# Sequence changes in a minibinder against ribosome hibernation promoting factor

The target was ribosome hibernation promoting factor from Piscirickettsia.

Target sequence: MQVTVTGHHIPLSHSLRNFTKQKLGKLSQHSEEILHADVVLTHQSGRNKAEVKVAIPGHNLVSHANGRDMYHILSLAISKVTKQLVKVKEKRTTRRTQAHTITTEDSEQS

Starting minibinder: QNYLSKEEAKKLAKEIRRDVRTNLLMHGADEKLVDDFLEKMFKKYGKIRDADKLYKVGGRGYKAYEKYLKEIEEANQ

Backbone model:
């Protein structure tokens, strides 16, 4: 999985880059469909913003978080996109499993 | 578990401390107060070998600094 980290008016330390790559790398453990991830950290008007984009086949997942602690907002934005990824996979699994279960076991009702 | 060697943990803690310092200064915090705060904060967490715990300490930096300022303000009254 390719990860790009960009800073706008925020200095990007090695630890910030490594933290971001490590956290996003854990998403690959739950999905082999991730094509790439792009992270933008911005400082403006006394606030930090983290934007995380994760590309999977058929979906581009986006999350944002604002706040003053860089590690915190970055972790929060990644957590939000992780929840979106899980929801996409649950819908695919639930529809397939539910359709299979309902069609073969409960379809006689209708 | 991301357990680090003593040297690795010390290096990561220093980098995280620098990131917290930079972030606080970007938000207009007083340099002397920031350095006093960071000395106390990172002394408390100086033996952490878990990378995930060290990053969590860094993610609490600004919030902990606000608490530190409130404690100083109350002590001066």
């Amino acid at each position: 999985m390719q990860v790009t980290v960009t800073g706008h008016h925020i200095p990007l330390s090695h630890s910030l880059r490594n933290f971001t790559k490590q956290k996003l790398g854990k998403l690959s453990q739950h999905s082999e469909e991730i094509l790439h991830a792009d992270v933008v950290l911005t400082h403006q008007s006394g606030r930090n913003k983290a934007e995380v984009k994760v590309a999977i086949p058929g979906h581009n997942l986006v999350s944002h978080a604002n706040g003053r602690d860089m590690y915190h907002i970055l972790s929060l934005a990644i957590s939000k996109v992780t929840k979106q990824l899980v929801k996409v996979k649950e819908k695919r699994t639930t529809r397939r499993t539910q359709a299979h279960t309902i069609t073969t076991e409960d379809s006689e009702q209708s | 578990q991301n357990y680090l060697s003593k040297e690795e943990a010390k290096k990561l803690a220093k980098e995280i401390r620098r990131d917290v310092r930079t972030n606080l200064l970007m938000h207009g915090a007083d340099e002397k107060l920031v350095d006093d705060f960071l000395e106390k904060m990172f002394k408390k967490y100086g033996k952490i070998r878990d990378a995930d715990k060290l990053y969590k300490v860094g993610g609490r930096g600004y919030k902990a600094y606000e608490k530190y300022l409130k404690e100083i303000e109350e002590a001066n009254q």

All structures and binding effects described here were computed by a prediction model, and none was measured in a laboratory.

## 1. Design with H27M

With H27M, the complex was predicted to form more readily. In the binder's first helix, His27 had rested against target His43, Gly46 and Arg68 and hydrogen-bonded to the Gly46 backbone. Met27 lost that bond but kept the same neighbors, suggesting that a flexible, nonpolar fit mattered more here. This design became the parent sequence.

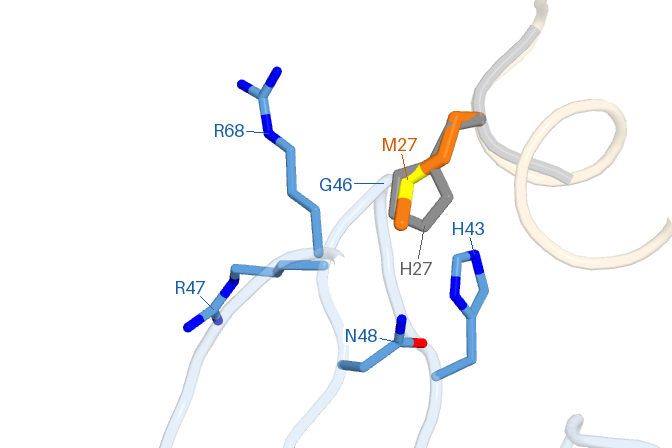
H27M near target His43, Gly46 and Arg68, with the old side chain in gray, the new one in orange and target residues in blue. Dashes in these pictures mark polar contacts in a single prediction; the discussion ignores those that don't recur across predictions.

## 2. Design with E15Q, M27I and K63L

Taken together, E15Q, M27I and K63L appeared to disfavor binding strongly in the model. The variant could not be placed reliably on the target and was dropped. Binder Glu15 had touched target Ser15, and binder Lys63 had bonded through its backbone to target Asp69. Branched isoleucine may have fitted the Met27 site poorly, but no swap could be singled out.

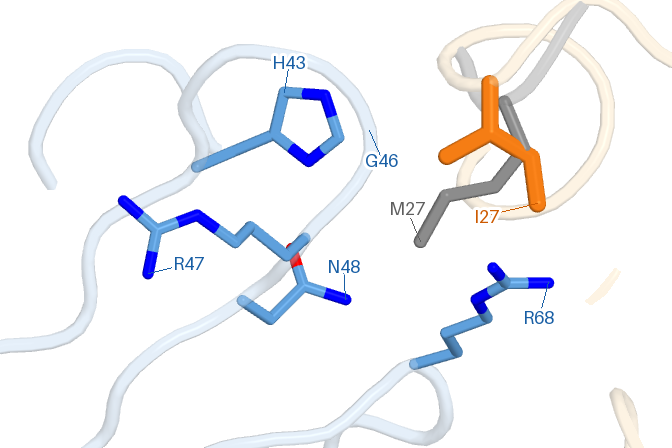
M27I overlaid on the parent's pose, near target His43, Gly46 and Arg68.

## 3. Design with Y62D

Y62D was predicted to reduce affinity sharply, and the binder's position became uncertain. Tyr62, in its third helix, had lain against target Arg68 and made a backbone hydrogen bond to target Asp69. Although aspartate can pair with arginine, its charge may have been repelled by Asp69.

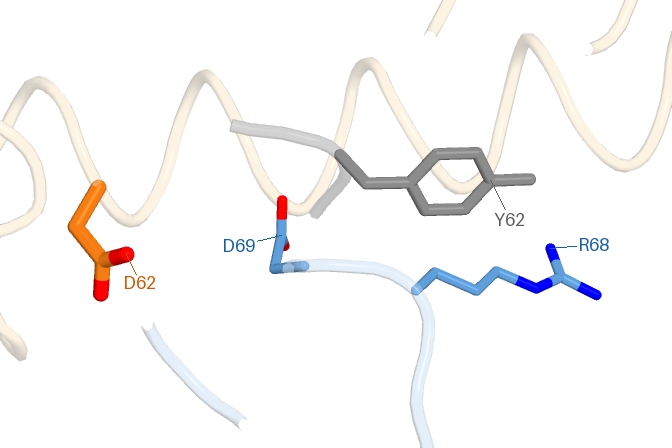
Y62D overlaid on the parent's pose, beside target Arg68 and Asp69.

## 4. Design with E15I

With E15I, computed binding came out far weaker than for the parent sequence, with no dependable binding geometry. Glu15, in the binder's first helix, had contacted target Ser15. A nonpolar side chain may have suited this hydroxyl-bearing neighbor poorly, though so modest a contact hardly explained the size of the loss.

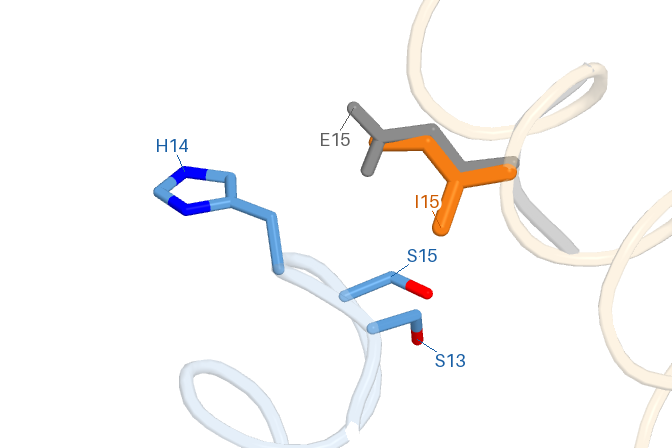
E15I overlaid on the parent's pose, near target Ser13, His14 and Ser15.

## 5. Design with D19P, Y62M and E66K

A binder carrying D19P, Y62M and E66K was predicted to form the complex far less readily, and its orientation was unresolved. Binder Asp19 had hydrogen-bonded to target Ser13, Ser15 and Tyr71. Proline cannot reproduce those bonds and tends to disrupt helices, making it a plausible cause. However, the binder also lost Tyr62 beside target Arg68 and reversed a charge at position 66, which had no regular partner.

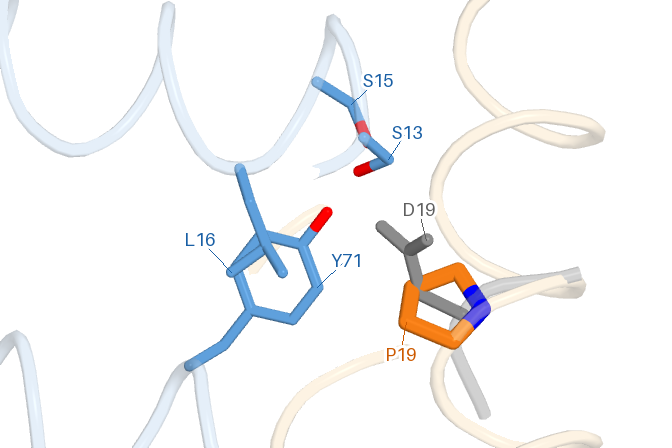
D19P overlaid on the parent's pose, near target Ser13, Ser15 and Tyr71.

## 6. Design with G59P, G61I and E66M

As a group, G59P, G61I and E66M appeared highly unfavorable for modelled binding and gave no credible arrangement. In the binder's third helix, Gly59 had grazed target Asp69, Tyr71 and His72, Gly61 had made a backbone bond to Asp69, and Glu66 had no lasting contact. Replacing both glycines may have distorted or crowded this close approach, although the swaps were not separated.

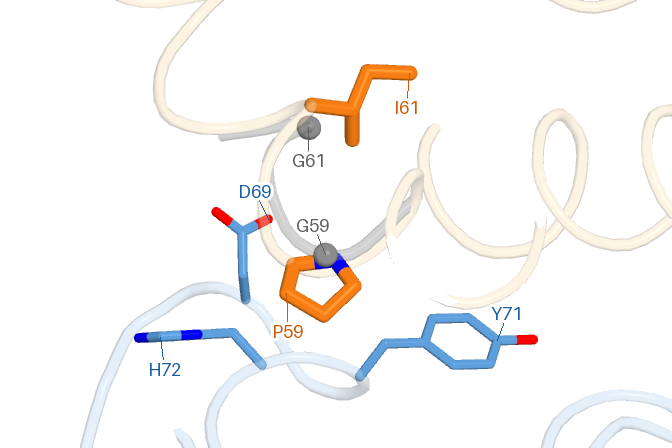
G59P and G61I overlaid on the parent's pose, near target Asp69, Tyr71 and His72.

## 7. Design with I16E

The prediction classed I16E as strongly affinity-reducing, and no trustworthy complex emerged. Ile16, in the binder's first helix, had only brushed target Ser15 and Tyr71. Glutamate probably introduced a charge into a partly sheltered spot better suited to hydrocarbon.

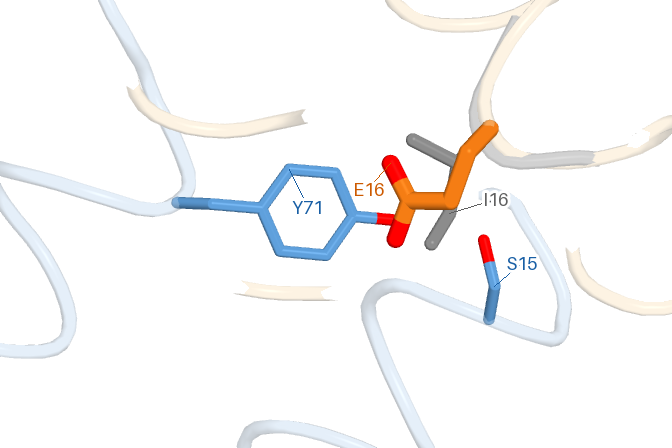
I16E overlaid on the parent's pose, beside target Ser15 and Tyr71.

## 8. Design with Y62A

With Y62A, predicted binding was about equal to that of the parent sequence, which was retained. Binder Ala62 preserved both the contact with target Arg68 and the backbone bond to target Asp69. The ring therefore seemed dispensable, and the earlier Y62D result more likely reflected aspartate's charge or poor helix propensity.

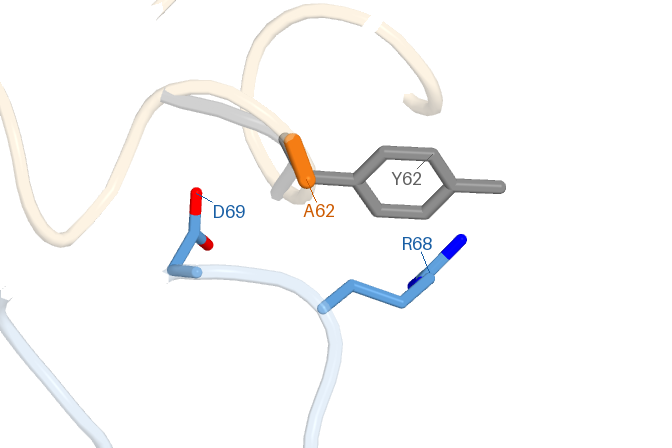
Y62A beside target Arg68 and Asp69.

## 9. Design with E73K

After E73K, the complex was expected to form more readily. Neither residue at this position, late in the binder's third helix, engaged the target consistently, and binder Asp19 lost its hydrogen bond to target Ser15. The contacts thus did not explain the gain. This design became the parent sequence, carrying H27M and E73K.

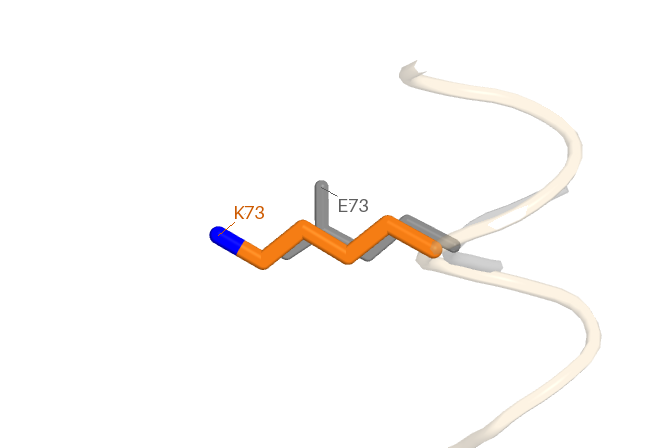
E73K, with no target residue close enough to be drawn.

## 10. Design with T22Y, G61T and Y62Q

In combination, T22Y, G61T and Y62Q appeared to weaken predicted binding greatly. Binder Tyr22 still met target Pro11, and binder Thr61 and Gln62 kept the backbone bonds to target Asp69. Gln62 stayed against target Arg68 but lacked the hydrogen bond that Tyr62 made to it in this parent, while binder Glu66 gained a salt bridge to that arginine. Added bulk at position 22 or 61 may have strained the fit, but the largely preserved contacts gave no clear explanation.

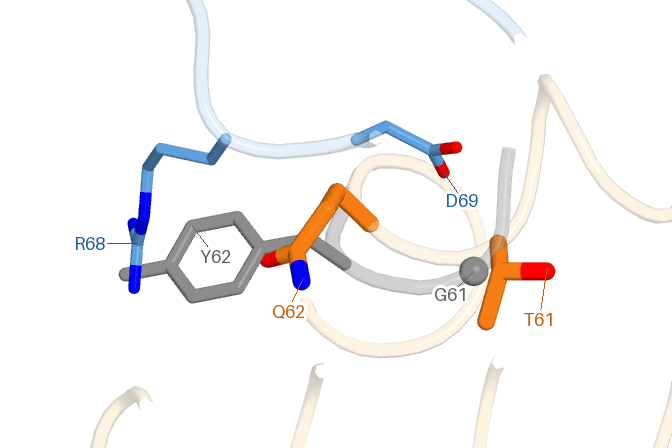
Y62Q and G61T beside target Arg68 and Asp69.

## 11. Design with A75E

A75E was rated affinity-neutral by the prediction and was not adopted. Near the binder's C-terminus, neither alanine nor glutamate made persistent contact with the target, so the added charge presumably faced solvent.

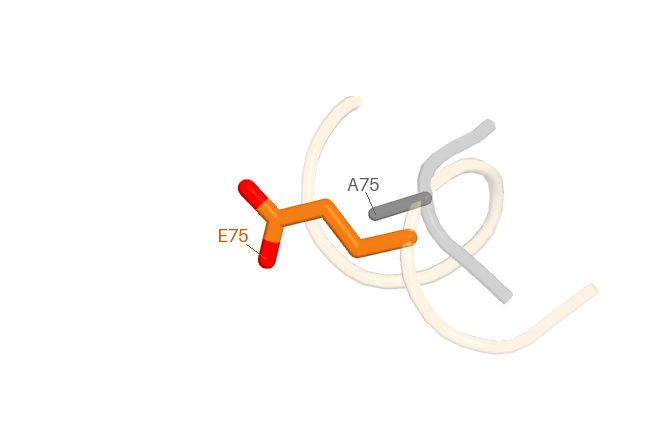
A75E, with no target residue within drawing range.

## 12. Design with G58A

With G58A, modelled binding came out far weaker than for the parent sequence, and the docking became unreliable. Gly58, in the binder's third helix, had lightly touched target Asp69 and Tyr71. In this sequence background, even one added methyl group may have been difficult to accommodate.

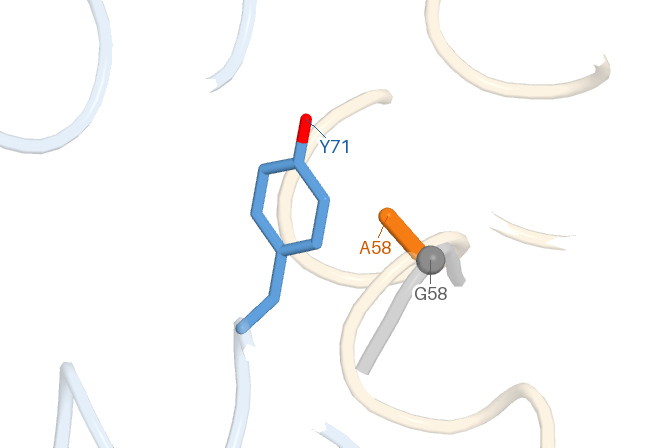
G58A beside target Tyr71.

## 13. Design with A13L

A binder with A13L was predicted to form the complex about as readily as the parent sequence, which stayed in place. This first-helix position had no sustained target contact before or after the swap, so the larger side chain apparently added nothing to the interface.

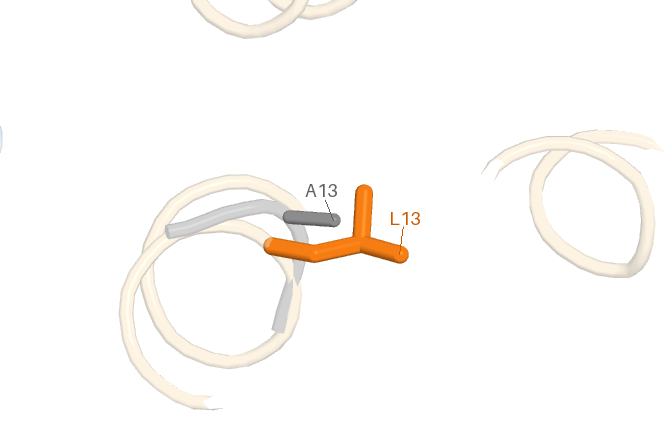
A13L, with no target residue near enough to show.

## 14. Design with M26A

On its own, M26A appeared to disfavor binding heavily in the model, leaving the binder without a well-defined placement. Met26, in its first helix, had nestled against Ile10 in a target loop and His43 in a target strand. Alanine was probably too short to fill that space.

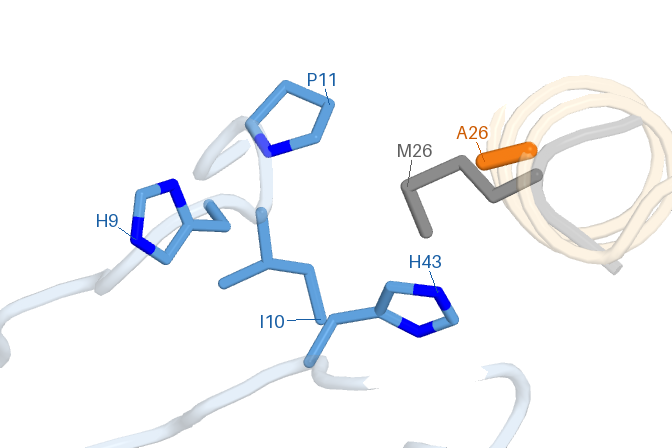
M26A overlaid on the parent's pose, near target Ile10, Pro11 and His43.

## 15. Design with D19N

The computed effect of D19N was a large loss of affinity, with no convincing bound arrangement. Binder Asp19 had hydrogen-bonded to target Ser13 and Tyr71 while lying against the tyrosine. Asparagine is similar in size but neutral, and replaces an acceptor oxygen with a donor group. The two target hydroxyls therefore seemed to favor a carboxylate.

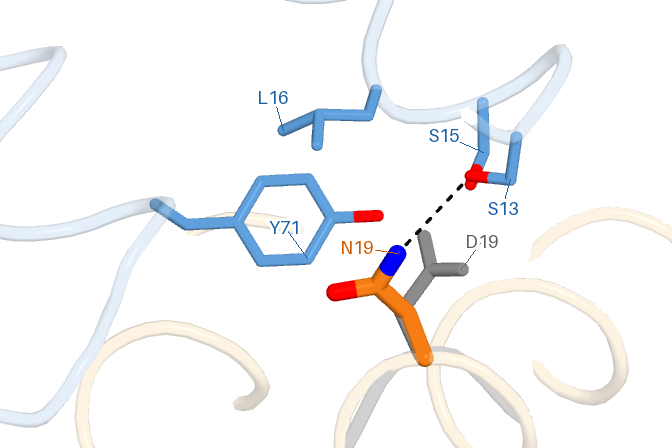
D19N near target Ser13, Ser15 and Tyr71.

## 16. Design with L12F

With L12F, predicted binding came out weaker than for the parent sequence. Leu12, in the binder's first helix, had made marginal contact with target Ser15, and Phe12 kept no consistent target contact. The rigid ring may instead have disturbed the binder's own packing.

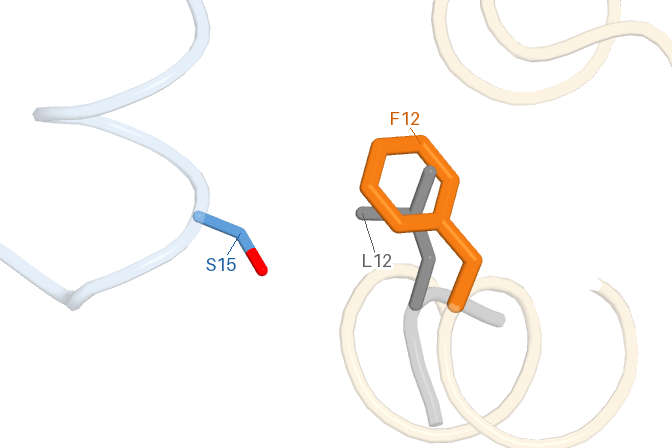
L12F near target Ser15.

## 17. Design with I16L, K53E and G58A

With I16L, K53E and G58A, the complex was predicted to form more readily, and all three swaps were kept. Binder Leu16 and Ala58 both settled against target Tyr71, which their predecessors had only skimmed, and binder Glu15 gained a hydrogen bond to target Ser15. Binder position 53 had no stable target contact in either form.

Because G58A alone had been strongly unfavorable, its effect evidently depended on the accompanying swaps. Leucine may have reshaped the space around Tyr71 to admit the methyl group, but neither I16L nor K53E was tested separately.

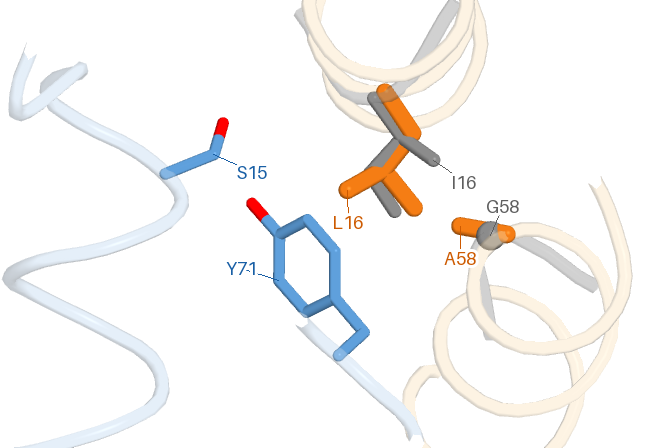
I16L and G58A near target Ser15 and Tyr71.

## Best design and target preferences

The best design combined I16L, H27M, K53E, G58A and E73K. Its interface was modelled with confidence, and its predicted binding was far better than that of the starting minibinder.

Final sequence: QNYLSKEEAKKLAKELRRDVRTNLLMMGADEKLVDDFLEKMFKKYGKIRDADELYKVAGRGYKAYEKYLKEIKEANQ

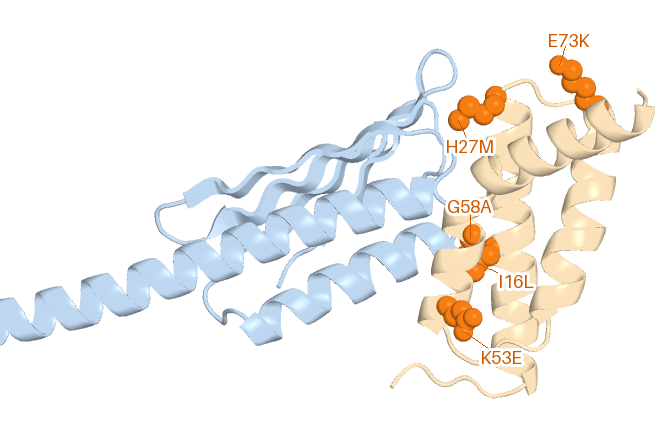
The final complex, with the target in pale blue, the binder in pale orange and side chains that differ from the start as orange spheres.

The predictions favored surrounding target Tyr71 with nonpolar surface from binder Leu16, Tyr55 and Ala58, with Tyr55 also reaching target Phe19. Next to this cluster, they favored a carboxylate at binder position 19, bonding to target Ser13 and Tyr71, and glutamate at position 15 facing target Ser15. Long, flexible methionines suited binder positions 26 and 27, which together covered target Ile10, His43, Gly46 and Arg68.

Target Asp69 was held by the backbone of binder residues 61 to 63, where position 62 accepted either tyrosine or alanine. Binder Thr22 met target Pro11, binder Asn23 hydrogen-bonded to target Asn48 and the Arg68 backbone, and binder Asp52 formed a salt bridge with target Lys23. None of these last three binder residues was varied alone.

Within the binder, the predictions argued against acidic residues at 16 or 62, isoleucine at 15, phenylalanine at 12, and replacing Asp19 or shortening Met26. Larger residues at Gly59 and Gly61 were also unfavorable, though tested only in combinations. Alanine at 58 was favored only in the company of Leu16 and Glu53.